# Helical minibinder substitutions against a PilZ domain-containing protein

The binder covered a patch of β-strands and adjoining loops on a PilZ domain-containing protein from Myxococcia, where arginines lay beside exposed nonpolar side chains. All structures and binding effects described here were computed, and experiments might show something different.

Target sequence, possibly one domain of the protein: MQDIRSRKRQRRRYRVTVGPASWFTTDVCSGGFGTELMRVLPVRTVVEGSIHVKGTEVPFAGKVAWARPGEWRLNLRGRMGVHFTRIAPELAQLLDAGGDMSRAV

Starting minibinder, 71 residues: SPPDFARMSNAEIERLFEELMRGGGEAEMRRFIDQLARYQESIADAEDPDLERMFEHGDRLVDRYNFLLAQ

In silico complex, binder last:
């Protein structure tokens, strides 16, 4: 795994709006996204909201696929992954570009 | 007018956040979060460890607000 490329982490940082809450992704693809939260949601929780990509707000639906609670005493936020159950095809294509915006098709 | 995040320390950003928590409405806090997120997007391509620390600090502030909303 090539982890020296901070490009993917920075380019995959999108704002997600769920009700009044704002989350920031750590990684995304057409299948879903990962995020870090103070209080993660239980697995299978339905999530509906919007993801902000290049100034455009795109709605999605998903479910929490996995969750790893944090450790408050160690100042460690929890982590969780959400898999998409409904997402516009245009967003899926953009997310599969991995944030590097390759045009080579 | 948007805050000048480029010239603010983490402590200054936190102080503004605290002021909004105490006296701002939900709309003002959402605008602040949006403005902070847009600023972070504008500088995200820089490979600078200080920027990653700023992003993490901002994420923790927003997450604290999210947690209080659930109360």
């Amino acid at each position: 795994m090539q982890d020296i490329r901070s490009r993917k982490r920075q380019r995959r940082r999108y704002r997600v709006t769920v009700g009044p809450a704002s989350w920031f992704t750590t990684d995304v693809c057409s299948g879903g996204f990962g995020t870090e939260l103070m209080r993660v949601l239980p697995v299978r929780t339905v999530v509906e909201g919007s993801i902000h990509v290049k100034g455009t707000e795109v709605p999605f639906a998903g479910k929490v696929a996995w969750a790893r609670p944090g450790e408050w005493r160690l100042n460690l936020r929890g982590r969780m992954g959400v898999h998409f159950t409904r997402i516009a095809p245009e967003l899926a294509q953009l997310l599969d570009a991995g944030g590097d915006m390759s045009r080579a098709v | 007018s948007p805050p000048d995040f480029a010239r603010m320390s983490n402590a200054e950003i936190e102080r503004l956040f605290e002021e909004l928590m105490r006296g701002g409405g939900e709309a003002e806090m959402r605008r602040f979060i949006d403005q902070l997120a847009r600023y972070q997007e504008s500088i995200a391509d820089a490979e600078d460890p200080d920027l990653e620390r700023m992003f993490e600090h901002g994420d923790r502030l927003v997450d604290r607000y999210n947690f209080l909303l659930a109360q």

The starting binder met the target through helices 2 and 3. Each design was compared with its parent, the best design up to that point.

## The faces of helices 2 and 3

R30Y/D63W was expected to be a much weaker binder than the starting design. Binder R30, in helix 2, had hydrogen-bonded to the backbone of target G19 and rested on P20. Binder D63, in helix 3, had lain against target L37 and M38 and hydrogen-bonded to the M38 backbone. The variant could not be placed reliably. Bulky aromatic rings may have disrupted these bonds, but neither substitution was tested alone.

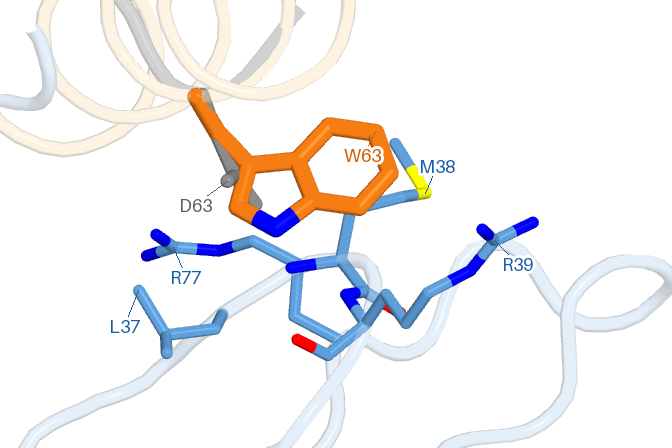
D63W laid onto the parent's pose near target L37, M38, R39 and R77, with the old side chain gray, the new one orange and target residues blue. These views use one predicted model apiece and draw its polar contacts as dashes; the description keeps to bonds found in a majority of the models.

E47L/F55D gave a weaker predicted binder. Binder E47, in a loop, had made no consistent contact, whereas F55 in helix 3 had leaned on target R13. No dependable pose emerged. Although aspartate complements arginine in charge, it may have been a poor replacement for a broad aromatic surface.

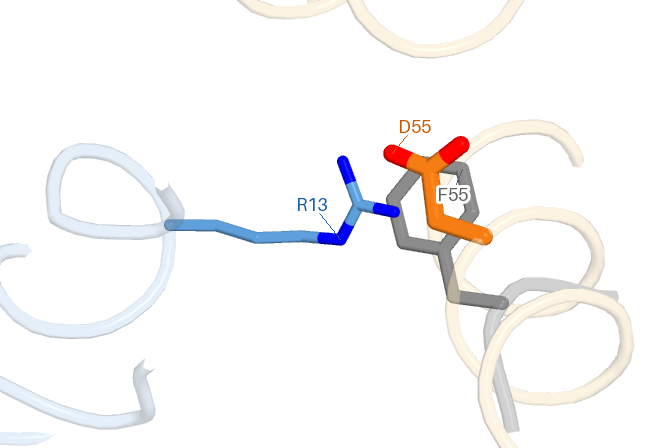
F55D beside target R13.

With Y65N in helix 3, the design was expected to bind much more weakly. The tyrosine had only grazed target P20, so its contacts did not explain the result, and the variant's placement was uncertain.

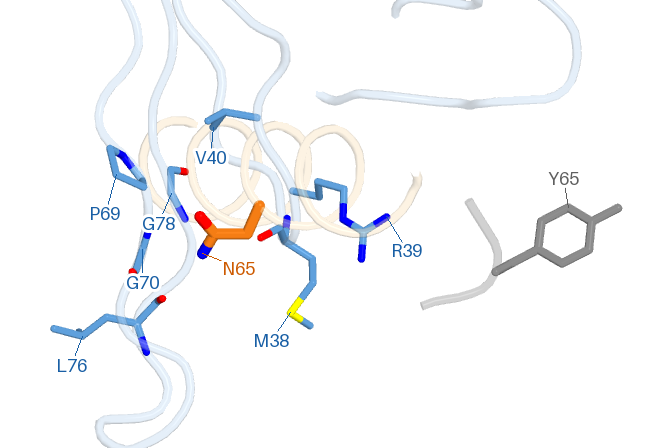
Y65N laid onto the parent's pose, with target residues including M38, R39 and V40.

N66D/L69A, both in helix 3, left predicted binding about the same. Aspartate, similar in shape to asparagine, kept the contact with target A21 and the hydrogen bond to the S22 backbone. Alanine gave up the leucine's contact with target P20, and some contacts elsewhere lapsed, including that of binder A37 with target F24. The parent was retained.

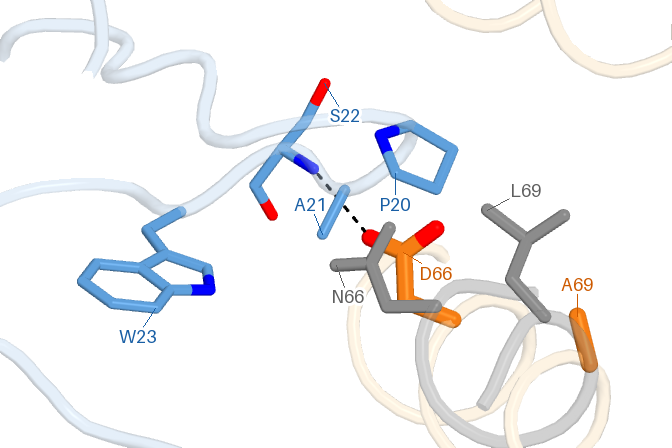
N66D/L69A with target P20, A21, S22 and W23.

D34Q/F55L was expected to be a weaker binder. In the parent, D34 in helix 2 had formed a salt bridge with target R15, and binder F55 had touched target R13. The variant had no trustworthy pose. Loss of the charge, the ring or both could have been responsible.

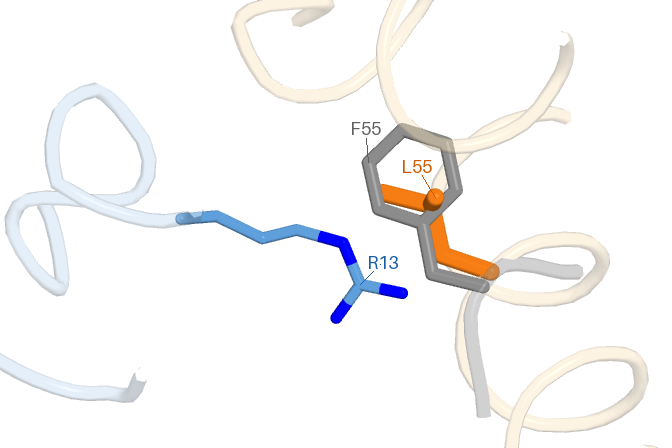
F55L beside target R13.

For R60Q in helix 3, the prediction was a much weaker binder. The arginine had hydrogen-bonded to target N75, including its backbone, and lain against target R77 despite their like charges. No reliable pose was found with glutamine, which suggested that arginine's reach and hydrogen bonding outweighed any repulsion.

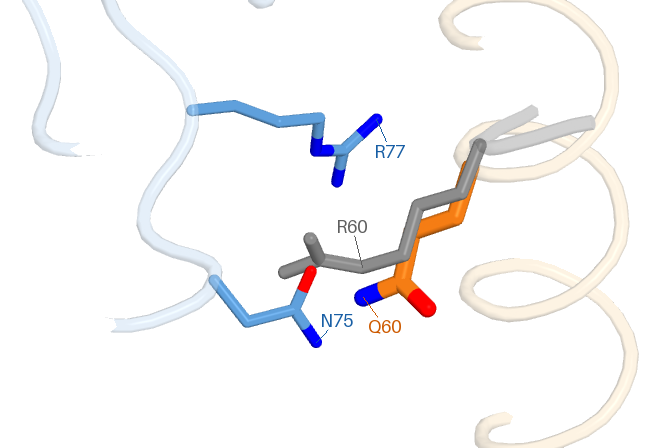
R60Q with target N75 and R77.

F67W, also in helix 3, was expected to bind about as well as the parent. Phenylalanine had touched target R39, and the larger tryptophan reached M38 as well. The added contact brought no evident benefit, and the substitution was not kept.

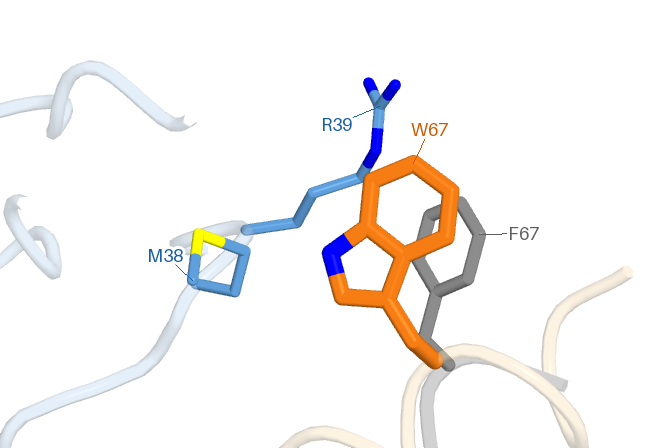
F67W with target M38 and R39.

## Around target R13, R15 and F24

D34E/V62A was expected to be a much stronger binder and became the parent. Binder E34 kept the salt bridge with target R15 and now also packed against that arginine. In helix 3, V62 had touched target S22 and F24, whereas alanine touched only F24. The longer acid may have reached R15 more comfortably, and the smaller residue may have eased the fit over F24, but their contributions were not separated.

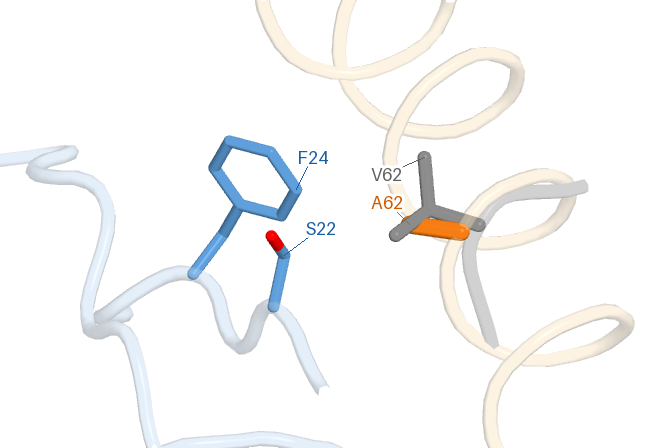
V62A with target S22 and F24.

On this parent, D59E/L69R yielded a much weaker predicted binder. Binder D59, in helix 3, had paired with target R13 in a salt bridge and touched F24, while binder L69 had covered target P20. The variant could not be positioned with confidence. A longer acid may have upset the pairing, or a charged side chain may have suited the nonpolar proline poorly.

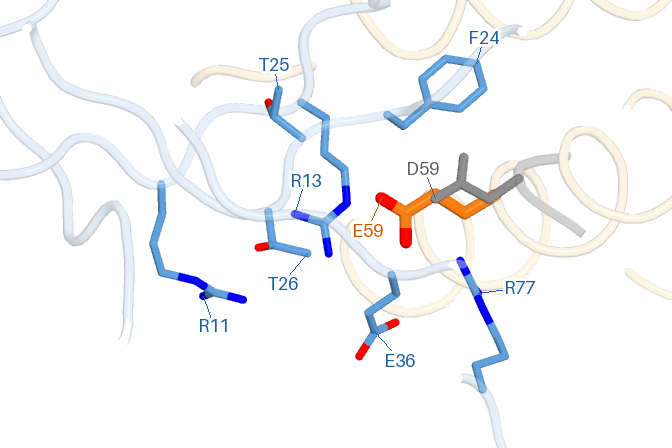
D59E with target residues including R13, F24, E36 and R77.

R30E/E34W was expected to bind far more weakly. Binder position 30 exchanged its contact with target P20 for a salt bridge with R15, while binder W34 lay against target H52 instead of R15. The binder shifted, separating its D59 from target F24 and its F67 from target R39. An acid at position 30 apparently could not stand in for E34 in this combination.

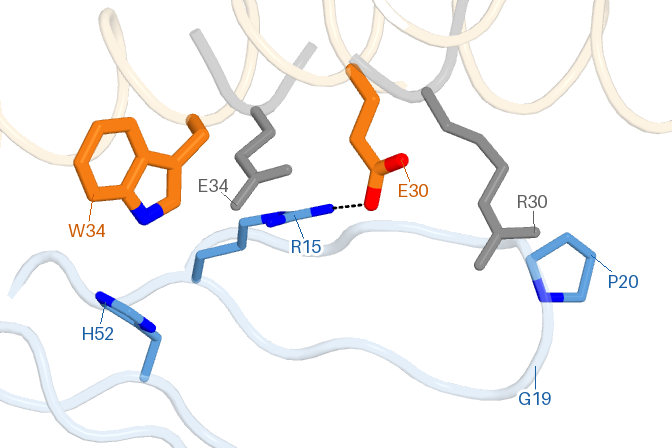
R30E/E34W with target R15, G19, P20 and H52.

## Binder positions 40 and 60

R60Y produced a much weaker predicted binder. The parent's arginine had still engaged target N75 and R77, and the variant had no well-defined pose. A rigid phenol ring probably could not reproduce the hydrogen bonds of the flexible arginine.

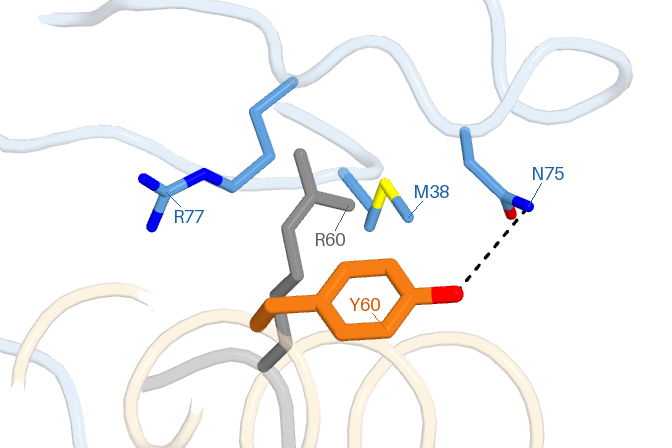
R60Y with target M38, N75 and R77.

E34A/Q40N, both in helix 2, was expected to be a far weaker binder. Alanine removed the acid that had paired with target R15, and asparagine shortened the side chain that had hydrogen-bonded to target R13. The missing salt bridge was a plausible cause, though the paired change and an uncertain pose left this open.

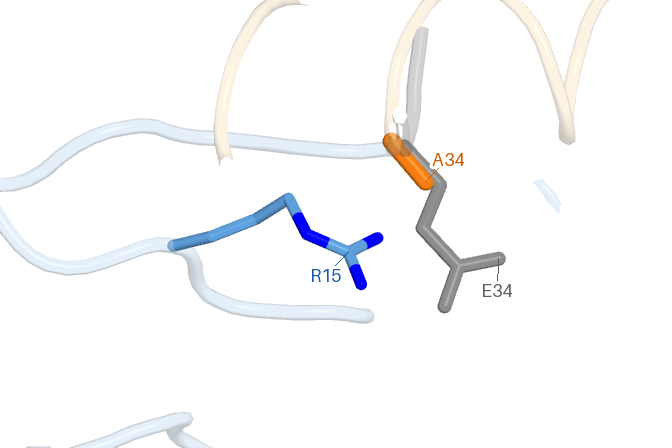
E34A laid onto the parent's pose beside target R15.

With R60K, a weaker binder was expected. Lysine kept the positive charge and the contact with target R77 but lost the hydrogen bonds to N75. The penalty was milder than for glutamine or tyrosine, suggesting that a long cation supplied part of what arginine offered.

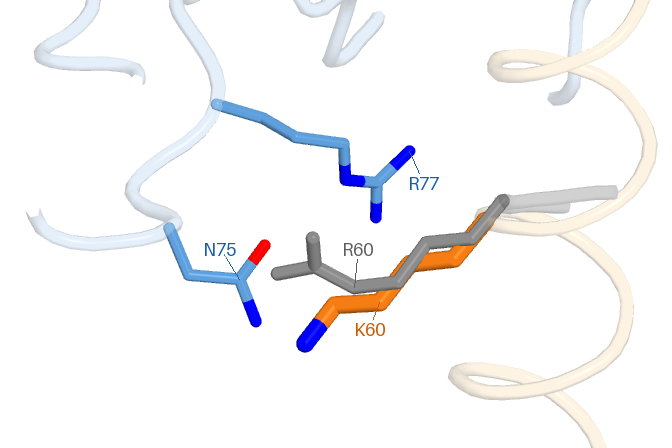
R60K with target N75 and R77.

Q40V/R60M was predicted to be a much weaker binder. Valine only brushed target R13, where glutamine had made a hydrogen bond, and methionine held neither target N75 nor R77. The binder moved, bringing its I33 onto target F24 and its E41 to target Y14 and the K54 backbone. Meanwhile, binder D59 left target F24, and binder D63 left target L37 and M38. The gains along helix 2 apparently did not offset the losses along helix 3.

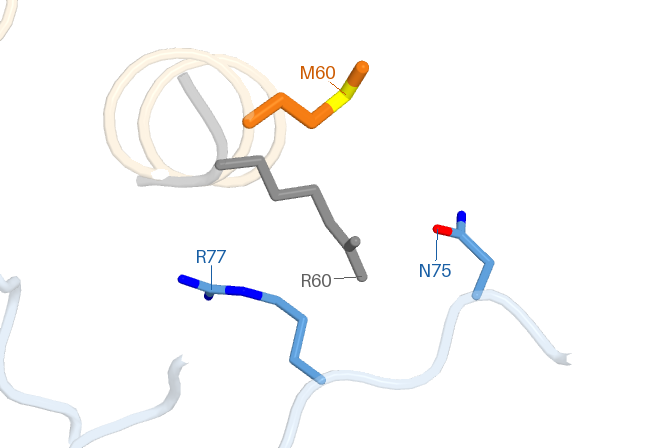
R60M with target N75 and R77.

Q40A alone was expected to be a stronger binder and was carried forward. The hydrogen bond to target R13 gave way to one from the binder's backbone to target R12. The pose shifted, placing binder I33 against target F24 and binder E41 against target Y14 and V53. Binder A37 and D59 lost contact with target F24, and binder R60 lost its bond to the target N75 backbone. A small side chain may have let helix 2 settle more favorably on the strands.

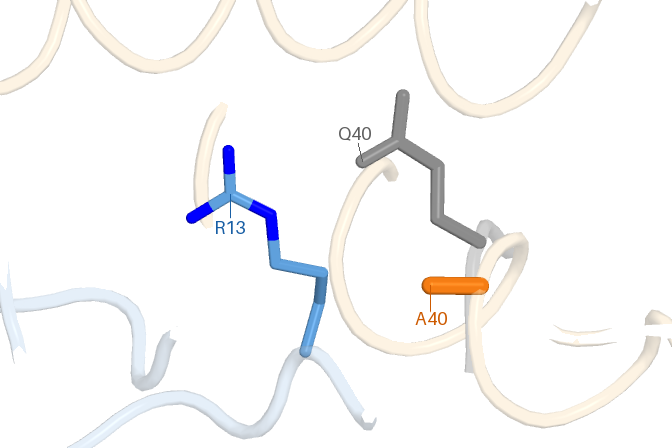
Q40A beside target R13, with the parent laid onto the new pose.

## The binder loop and the end of helix 3

A46P/L69I gave a stronger predicted binder, and both substitutions were kept. In the binder loop, proline touched target R12 as alanine had. Isoleucine retained the leucine's contact with target P20 and added A21, while binder A37 gained contact with target R15. Proline may have stiffened the loop, and isoleucine may have fitted its nonpolar patch better, but neither effect was isolated.

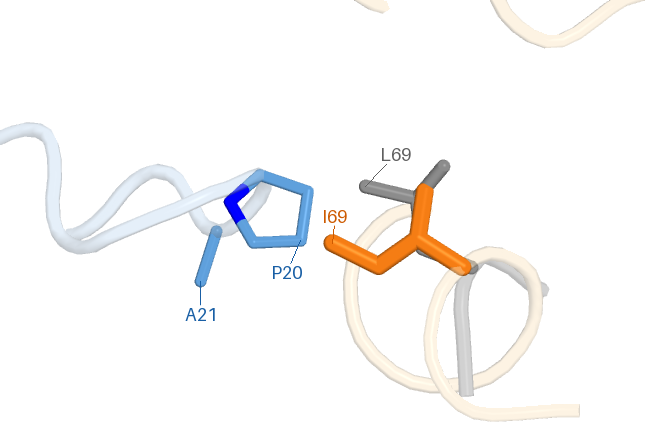
L69I with target P20 and A21.

## The complete interface

The best design carried D34E/Q40A/A46P/V62A/L69I. It was expected to be a much stronger binder than the starting design, and its interface was modelled with confidence.

Final sequence: SPPDFARMSNAEIERLFEELMRGGGEAEMRRFIEQLARYAESIADPEDPDLERMFEHGDRLADRYNFLIAQ

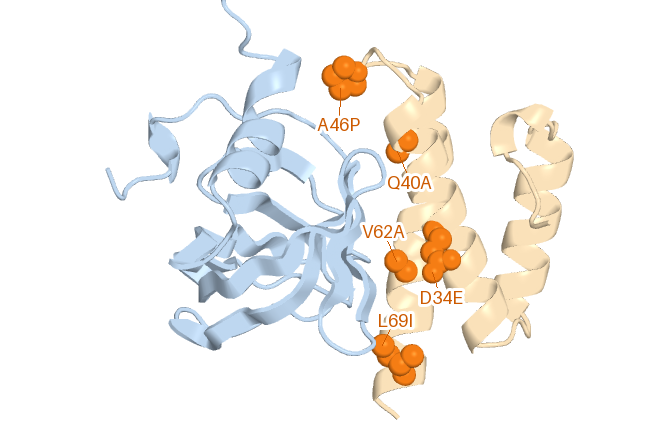
The final complex, with the target pale blue, the binder pale orange and side chains that differ from the start as orange spheres.

The predictions favored binder acids facing the target's arginines: E34 with target R15, E47 with target R11, D59 with target R13 and R77, and D63 with target R77. They also favored nonpolar cover for target F24, supplied by binder I33, L36, A37, A62 and the aromatic F55. Along target P20 to S22, binder Y65 and N66 hydrogen-bonded to the backbone, and I69 added a branched nonpolar contact. Alanine was favored at binder position 40 on its own evidence, whereas E34, A62, P46 and I69 were supported only in pairs. Around P46, the binder loop held target R12 through packing and backbone hydrogen bonds.

The predictions argued against shrinking binder Y65 to asparagine and against replacing R60, although R60 had no steady contact in the final pose and was varied only in earlier parents. Less directly, paired substitutions disfavored removing the acid at binder position 34 or the ring at 55, lengthening D59, placing large aromatics at 30 and 63, and putting arginine at 69.